A helical minibinder against an HhH-GPD family protein

The starting design is a 70-residue minibinder that lays two helices, joined by a loop, against a largely helical patch of an HhH-GPD family protein from Pyrolobus fumarii. Every structure and outcome here reflects how a prediction model sees the interface, and none comes from an experiment.

Target sequence: MYGWRTGAILWAEDRRVCCEGCLLNELIAWSGLWMTGSPRDFGLGEGPVIGLSVSPWDDKLIFSSIFLSQNTSYARVLAWMEKLAPFIIEEKIERVEQLAAELGSYQVRLLPLALRRYIEARLAVYASNIWAARRILLTIPHVGVKIAHAHLLFTMYSGFPFPVDRHLRRMVGGNPVLPDKRLCKSYPCPRCPHRDSCTVWRLYKMYGLRAGLYQTLVWLQSQTPSAKRRLLERILLT

Starting design: MKETIEKLERYLEARAEFRKRVDKLNEVAENSSDEDAWNQKLDQAQAAGSVFIAEAEKLAKQVEKELKKL

Folding the sequences together gives this model.
């Protein structure tokens, strides 16, 4: 594993999750034991129980990965992150800038400024309630609601909010709208004037604080059908 | 030991100021869409956060120095 605790080993045994080389709170976060569910819980058919994995300690890497994922493939994000991760961890923004120029893609060229702004704001993000944290993230250049919601989902123990794409929007029915950045900067979701038509709020009404887990299950189902992914699903926990 | 206590006190003061500035920022987020007020409070919270980290780093270095004497 890259990030906070290189060399930690997680495994499942007798319906328990075990870790060597990590602390209990790290085990709970990475395993997703703090929030679990199955496709059956949400009317998505049969499948294994999964947990919503988070890593509050790898926030710079998570921010960068999510930022780079705009309009690009997972494979390209992985390739970029293999080169960028050491400098992101150490906050060597000038080196990130140099590599971005060599790699050439617009996502990578935009990253250094966005990452610098995130680093300046990250303490305030963690110290704020979820809605103020979102508003801080939305001040960062080229960070939209989808990026902000994804970042919060993977770095906080919240389960809500979560990223929305057109696929997830279609699954809700009734022609809901995607989140509006202008409104998300001005209103917490419970007080948003357009909440009743918003995909995020409609899913919250259906699933509560487990709505982010629903989004994750929908995303995983859209990524099937590799045998290697079925093995990964067996490793994911109860 | 005297130096360590002084650095701890400065760390605690910086942490409290940071908390205060974040609380004011969150009040604006809850009660207002005024962008100028938001930006002012965000700048203040970020500045206080920078001071807090700097004092935390100074304290950590002092503790490391003390441990080397053991």
């Amino acid at each position: 594993m890259y990030g906070w605790r290189t060399g930690a080993i997680l495994w499942a045994e007798d319906r328990r999750v075990c870790c060597e080389g990590c602390l209990l709170n790290e085990l709970i976060a990475w395993s997703g034991l703090w929030m679990t569910g199955s496709p059956r819980d949400f009317g998505l058919g049969e499948g294994p129980v999964i947990g919503l994995s988070v890593s509050p300690w790898d926030d710079k890497l998570i921010f960068s990965s999510i930022f780079l994922s705009q309009n690009t493939s997972y494979a390209r994000v992985l390739a970029w992150m293999e080169k960028l991760a050491p400098f992101i961890i150490e906050e060597k923004i000038e080196r990130v800038e140099q590599l971005a120029a060599e790699l050439g893609s617009y996502q990578v060229r935009l990253l250094p400024l966005a990452l610098r702004r995130y680093i300046e704001a990250r303490l305030a993000v963690y110290a704020s309630n979820i809605w103020a944290a979102r508003r801080i993230l939305l001040t960062i250049p080229h960070v939209g609601v989808k990026i902000a919601h994804a970042h919060l989902l993977f770095t906080m123990y919240s389960g809500f909010p979560f990223p929305v794409d057109r696929h997830l929007r279609r699954m809700v029915g009734g022609n809901p709208v995607l989140p509006d950045k202008r409104l998300c900067k001005s209103y917490p979701c419970p007080r948003c004037p357009h909440r009743d038509s918003c995909t995020v709020w409609r899913l919250y009404k259906m699933y509560g604080l487990r709505a982010g887990l629903y989004q994750t299950l929908v995303w995983l189902q859209s990524q099937t059908p590799s045998a290697k992914r079925r093995l990964l699903e067996r490793i994911l926990l109860t | 030991m005297k130096e360590t206590i002084e650095k701890l006190e400065r760390y605690l003061e910086a942490r409290a100021e940071f908390r205060k500035r974040v609380d004011k920022l969150n009040e604006v987020a809850e009660n207002s869409s005024d962008e100028d007020a938001w930006n002012q409070k965000l700048d203040q919270a970020q500045a206080a956060g920078s001071v807090f980290i700097a004092e935390a780093e100074k304290l950590a270095k002092q503790v490391e120095k003390e441990l080397k004497k053991l």

On the binder's first helix, F18 rests against target L123, A124 and A127. Binder V22, L25 and A29 meet target A127, I136 and A132, respectively. Hydrogen bonds run from binder R19 to the backbone of target A127, from binder N26 to target S128 and N129, and from the backbone of binder S32, in the loop, to target R135. On the second helix, W38 lies against target R135 and I136, L42 against target I136, Q46 against target E120 and A121, and I53 against target L123.

Each round makes replacements in the parent sequence, meaning the best binder design so far.

Round 1 tries Y11F/D43S, and the modelled interface is essentially unchanged. Neither position, one on each helix, has a steady contact with the target before or after, which probably explains the indifference. The parent sequence stays.

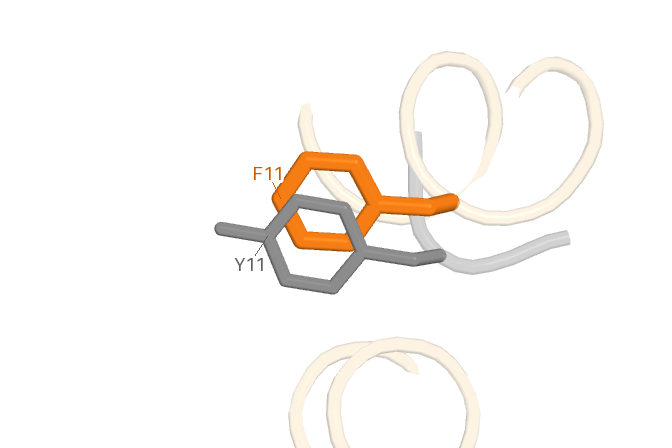
Binder replacement Y11F, with no target residue near enough to draw; close-ups show the old side chain in gray, the new one in orange and target residues in blue. These views use one predicted model apiece and draw its polar contacts as dashes; the text follows the consensus of the predictions, so the two can differ.

With E30Y in round 2, the modelled interface improves. The glutamate, late in the first helix, only grazes target P188 and R191. The tyrosine lies against target W131, S186, Y187 and P188 and hydrogen bonds to the W131 backbone, so it plausibly helps by covering a little-used surface. The backbone hydrogen bond to target R135 also shifts from binder S32 to A29. E30Y is carried forward.

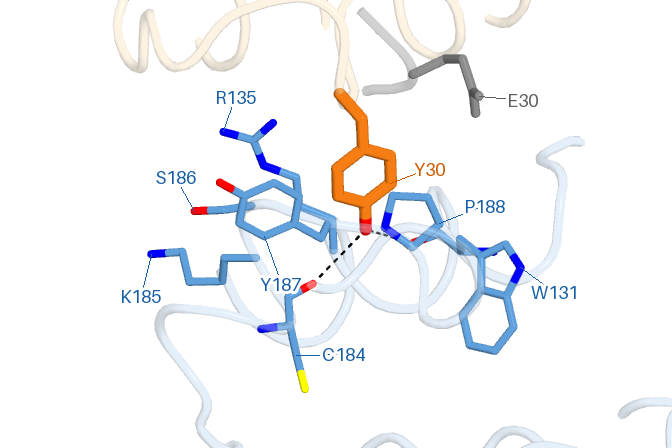
Binder E30Y among target residues including W131, S186, Y187 and P188.

Round 3 makes L25F, and the modelled interface deteriorates sharply. The first-helix leucine sits against target I136, whereas with phenylalanine the binder cannot be placed reliably. The ring may be too bulky for this space. L25 stays.

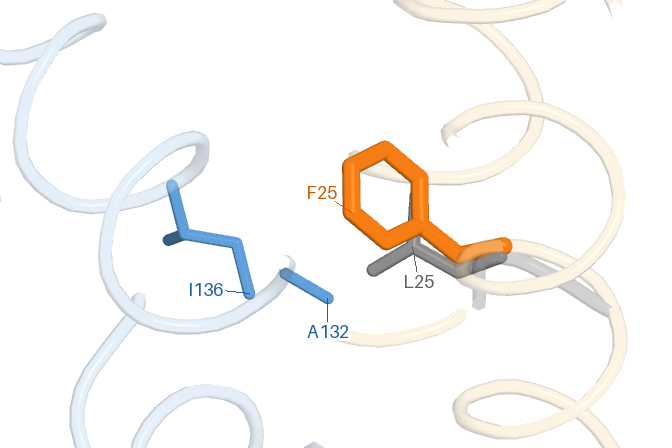
Binder L25F overlaid on the parent's pose, with target A132 and I136.

In round 4, L25F/F52Y, the modelled interface again deteriorates badly, and both replacements are dropped. Binder F52, on the second helix, only brushes target L123 in the parent, and the variant has no dependable placement. L25F does comparable harm alone, so little can be learned about F52Y.

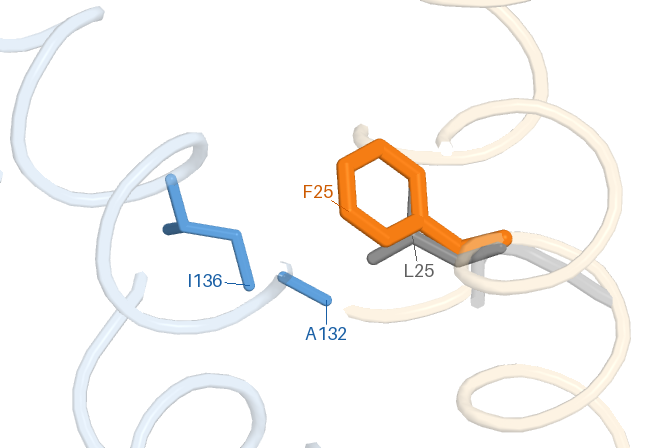
Binder L25F from the paired replacement, overlaid on the parent's pose beside target A132 and I136.

Round 5 brings R19M/W38F, and the modelled interface improves. Binder M19 trades the arginine's hydrogen bond for nonpolar contact with target A127, while F38 keeps the tryptophan's contacts with target R135 and I136 and adds T139. Binder S32 regains its bond to target R135. Binder Y30 gains contact and a backbone hydrogen bond with target R191, but loses target S186, Y187 and the bond to W131. Either new side chain may fit its nonpolar surface better, and both enter the parent sequence.

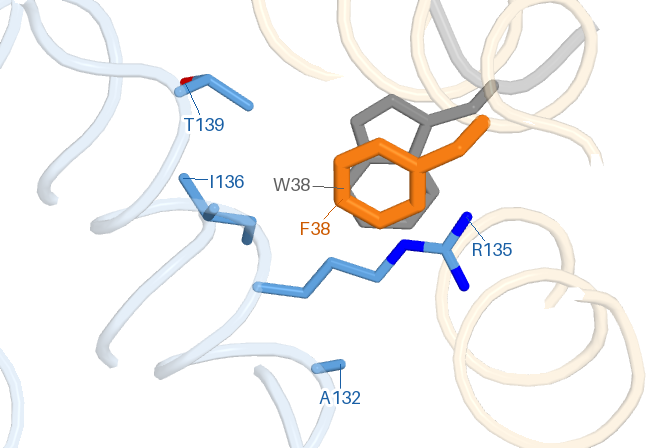
Binder W38F with target A132, R135, I136 and T139.

F18I/S32Q follows in round 6, and the modelled interface deteriorates severely. In the parent, binder F18 spans target L123, A124 and A127, and S32 bonds to target R135. The variant finds no convincing position and is discarded. Losing the broad ring is a plausible cause, since S32 bonds through its backbone, but the two effects are not separated.

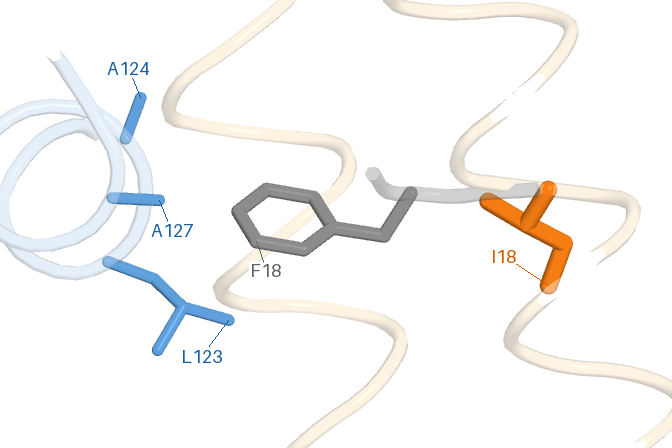
Binder F18I overlaid on the parent's pose, with target L123, A124 and A127.

Round 7 tests E35Y/L42D, and the modelled interface deteriorates steeply. These second-helix replacements remove a salt bridge to target K185 and put a charge where leucine covers target I136. Burying a carboxylate against a hydrocarbon side chain is generally costly, though either change could explain why the binder's placement becomes uncertain. Neither is kept.

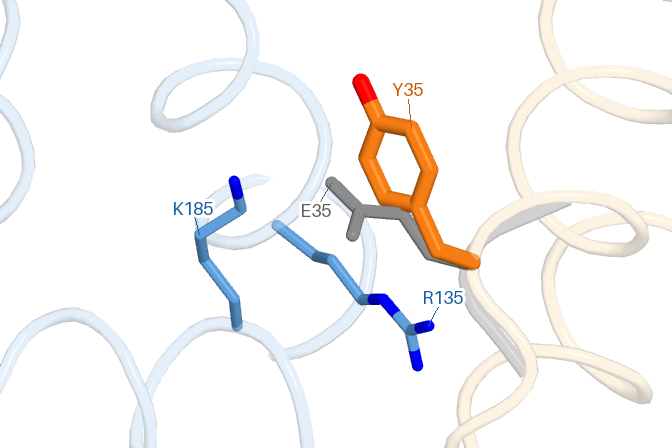
Binder E35Y overlaid on the parent's pose, with target R135 and K185.

Y11F alone, in round 8, leaves the modelled interface much as it was. With or without its hydroxyl, the ring makes no lasting contact with the target, and the parent sequence keeps Y11.

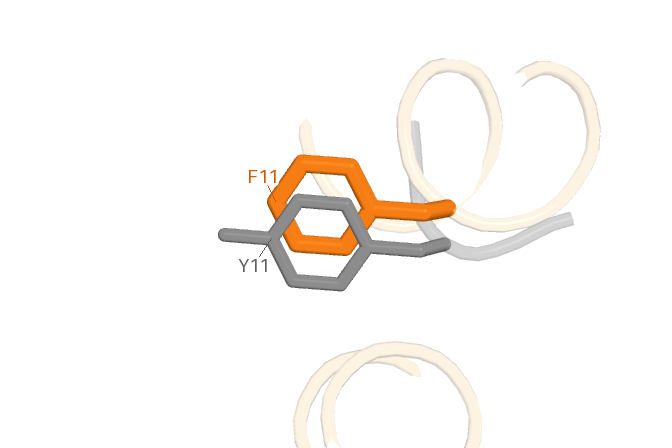
Binder Y11F, with no target residue close enough to show.

Round 9 introduces G49M, and the modelled interface deteriorates greatly. The second-helix glycine lightly touches target L123, and with methionine no reliable complex emerges. The helix probably passes too close to the target here to admit a long side chain. G49 remains.

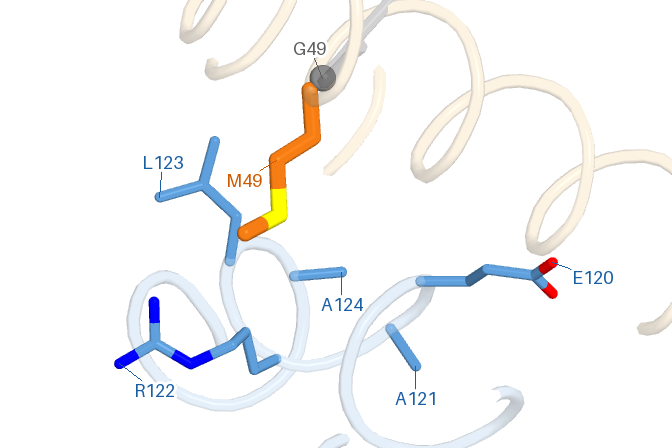
Binder G49M overlaid on the parent's pose, with target E120 through A124.

Under Q46N/I53E in round 10, the modelled interface improves. On the second helix, the shorter N46 keeps target A121 but no longer reaches E120, and E53 lies against target L123 as the isoleucine did. Binder Y30 loses contact with target W131, and binder F52 with target L123. These contacts do not explain the gain, and neither replacement is tested alone. Both are carried forward.

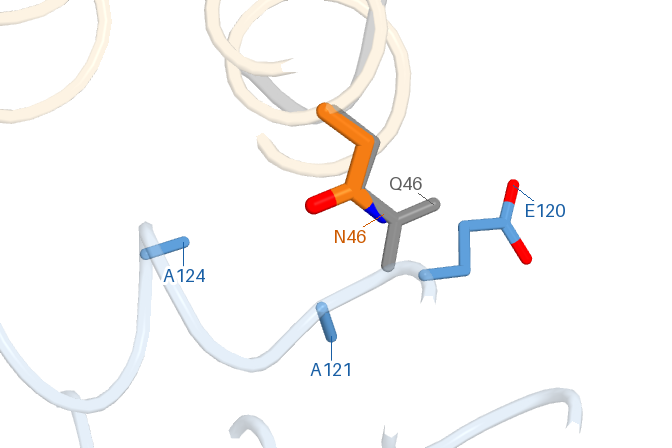
Binder Q46N with target E120, A121 and A124.

Round 11 makes L25I/E35D, and the modelled interface deteriorates. Binder I25 still meets target I136, and D35 adds a salt bridge to target R135 alongside the one to K185. However, binder A29 and S32 lose their backbone hydrogen bonds to target R135, and binder Y30 shifts its packing from target R191 to W131 and K185. The lost bonds may outweigh the new charge pair, or isoleucine may fit less well. The pair is dropped.

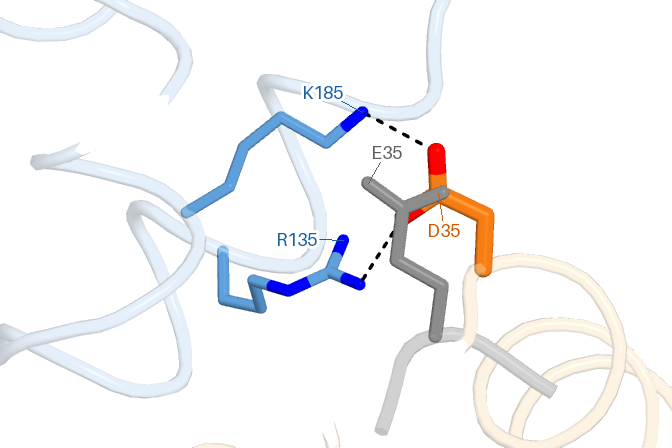
Binder E35D with target R135 and K185.

With Y30E/E35D in round 12, the modelled interface holds about level. Binder E30 gives up the ring's packing against target P188 and R191, but keeps the backbone hydrogen bond to R191 and adds a salt bridge there. Binder D35 again pairs with target R135 and K185, while binder A29 loses its bond to R135. Charge pairing on this basic patch may offset the losses. The parent sequence keeps Y30 and E35.

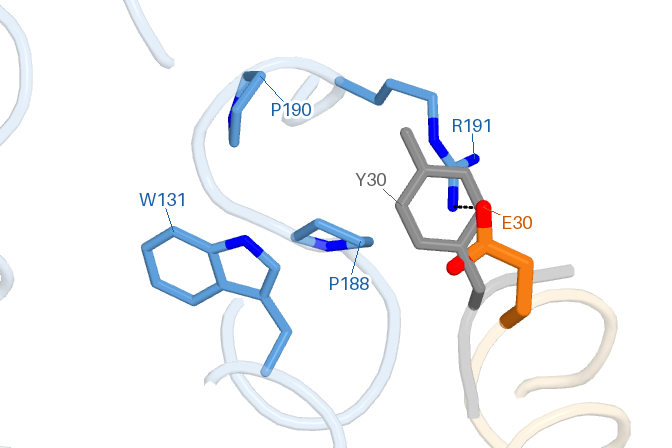
Binder Y30E with target W131, P188, P190 and R191.

Round 13 combines F18S/E35Y, and the modelled interface deteriorates heavily. Serine is too small to cover target L123, A124 and A127 as the ring does, and tyrosine cannot form the salt bridge to target K185. Either loss could be what leaves the binder without a trustworthy placement, and neither replacement is adopted.

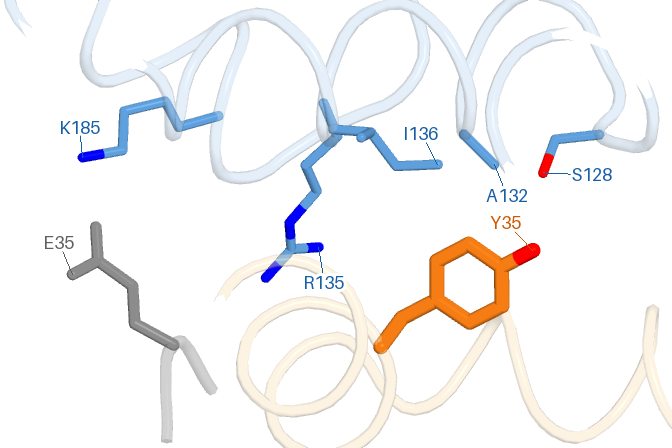
Binder E35Y overlaid on the parent's pose, with target residues including R135 and K185.

For N46Y/G49Y in round 14, the modelled interface deteriorates drastically. Two large rings replace small residues facing target A121 and L123, and the binder's position is no longer well defined. Crowding is a likely reason and would agree with G49M, although the share due to N46Y is unknown. The parent sequence stands.

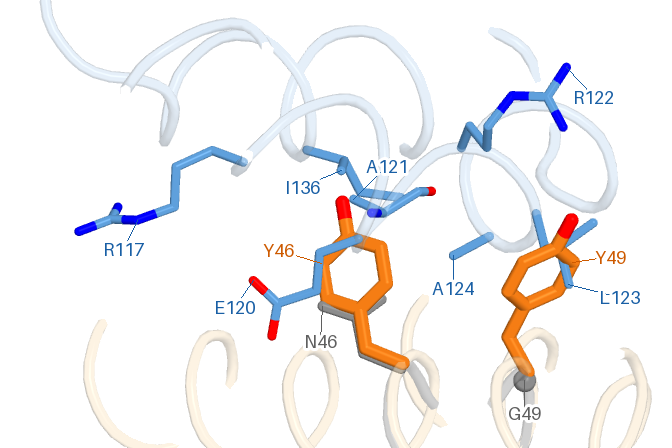
Binder N46Y/G49Y overlaid on the parent's pose, with target residues including E120, A121 and L123.

Round 15 tries A29G/N46E, and the modelled interface deteriorates by a wide margin. Binder G29 keeps the backbone hydrogen bond to target R135 but loses the methyl contact with target A132. Binder E46 touches target E120 and A121, bringing two negative charges close together. Elsewhere, binder S33 leaves target S186 and binder Y30 regains target W131. Repulsion, lost packing and glycine's tendency to loosen helices may all contribute. Both replacements are set aside.

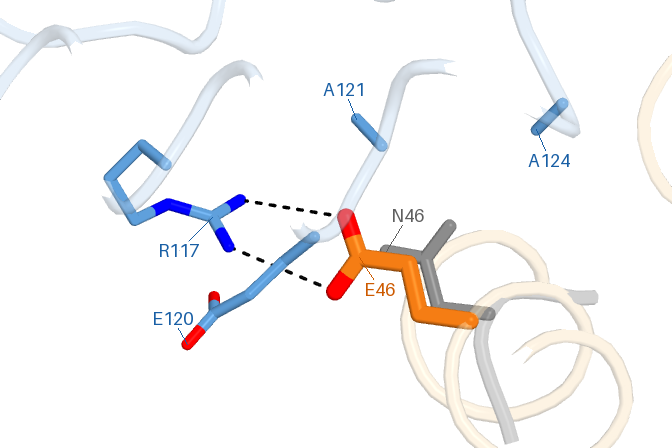
Binder N46E with target R117, E120, A121 and A124.

In round 16, S32K/F38D, the modelled interface deteriorates strongly, and the binder has no credible placement. Aspartate removes the ring that covers target R135, I136 and T139, while lysine puts a positive charge where the binder's loop bonds to R135. Either could be responsible, and neither is retained.

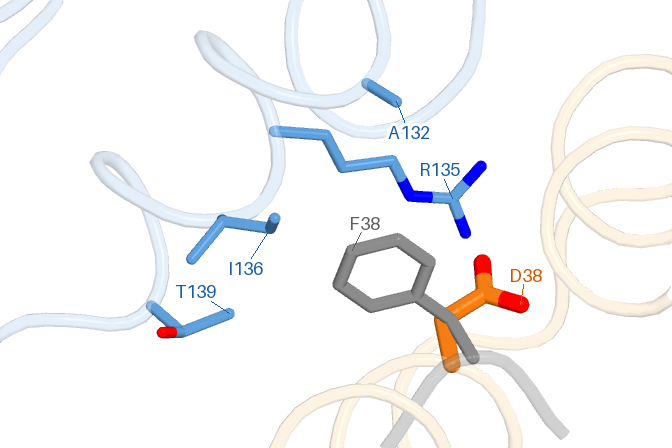
Binder F38D overlaid on the parent's pose, with target A132, R135, I136 and T139.

The best design overall is the one from round 10, carrying R19M/E30Y/W38F/Q46N/I53E. Its interface is confidently predicted and far better in the model than that of the starting design.

Final design: MKETIEKLERYLEARAEFMKRVDKLNEVAYNSSDEDAFNQKLDQANAAGSVFEAEAEKLAKQVEKELKKL

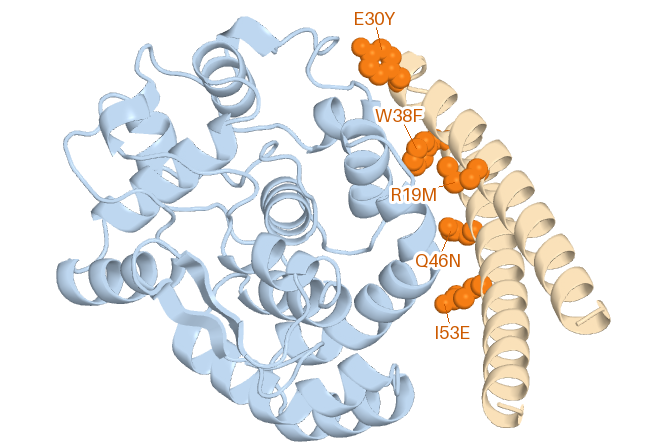
The whole final complex, with the target in pale blue, the binder in pale orange and side chains that differ from the start as orange spheres.

The predictions favor a binder that covers two nonpolar patches. Binder F18, M19 and V22 cover the one formed by target L123, A124 and A127, while binder L25, F38 and L42 surround target I136, with binder A29 nearby on target A132. The favored pattern is phenyl rings at 18 and 38, leucines at 25 and 42, and glycine at 49, where space appears tight. Of these, only 25 and 49 are probed by single replacements.

Around this core, the favored design is polar. Binder N26, never varied, hydrogen bonds to target S128 and N129, and the backbones of binder A29 and S32 hold target R135. An acidic residue at binder 35 pairs with target K185, and a short, neutral asparagine at binder 46 meets target A121, adopted together with binder E53 beside target L123. Tyrosine at binder 30 suits target P188 and R191, though glutamate does about as well when binder 35 is aspartate.

The predictions argue most directly against phenylalanine at binder 25 and a long side chain at 49. Paired replacements also caution against shrinking F18, placing acids at 38, 42 or 46, putting glycine at 29, and removing the charge at 35. The changes tried at binder 11 and 43, away from the interface, bring no predicted benefit.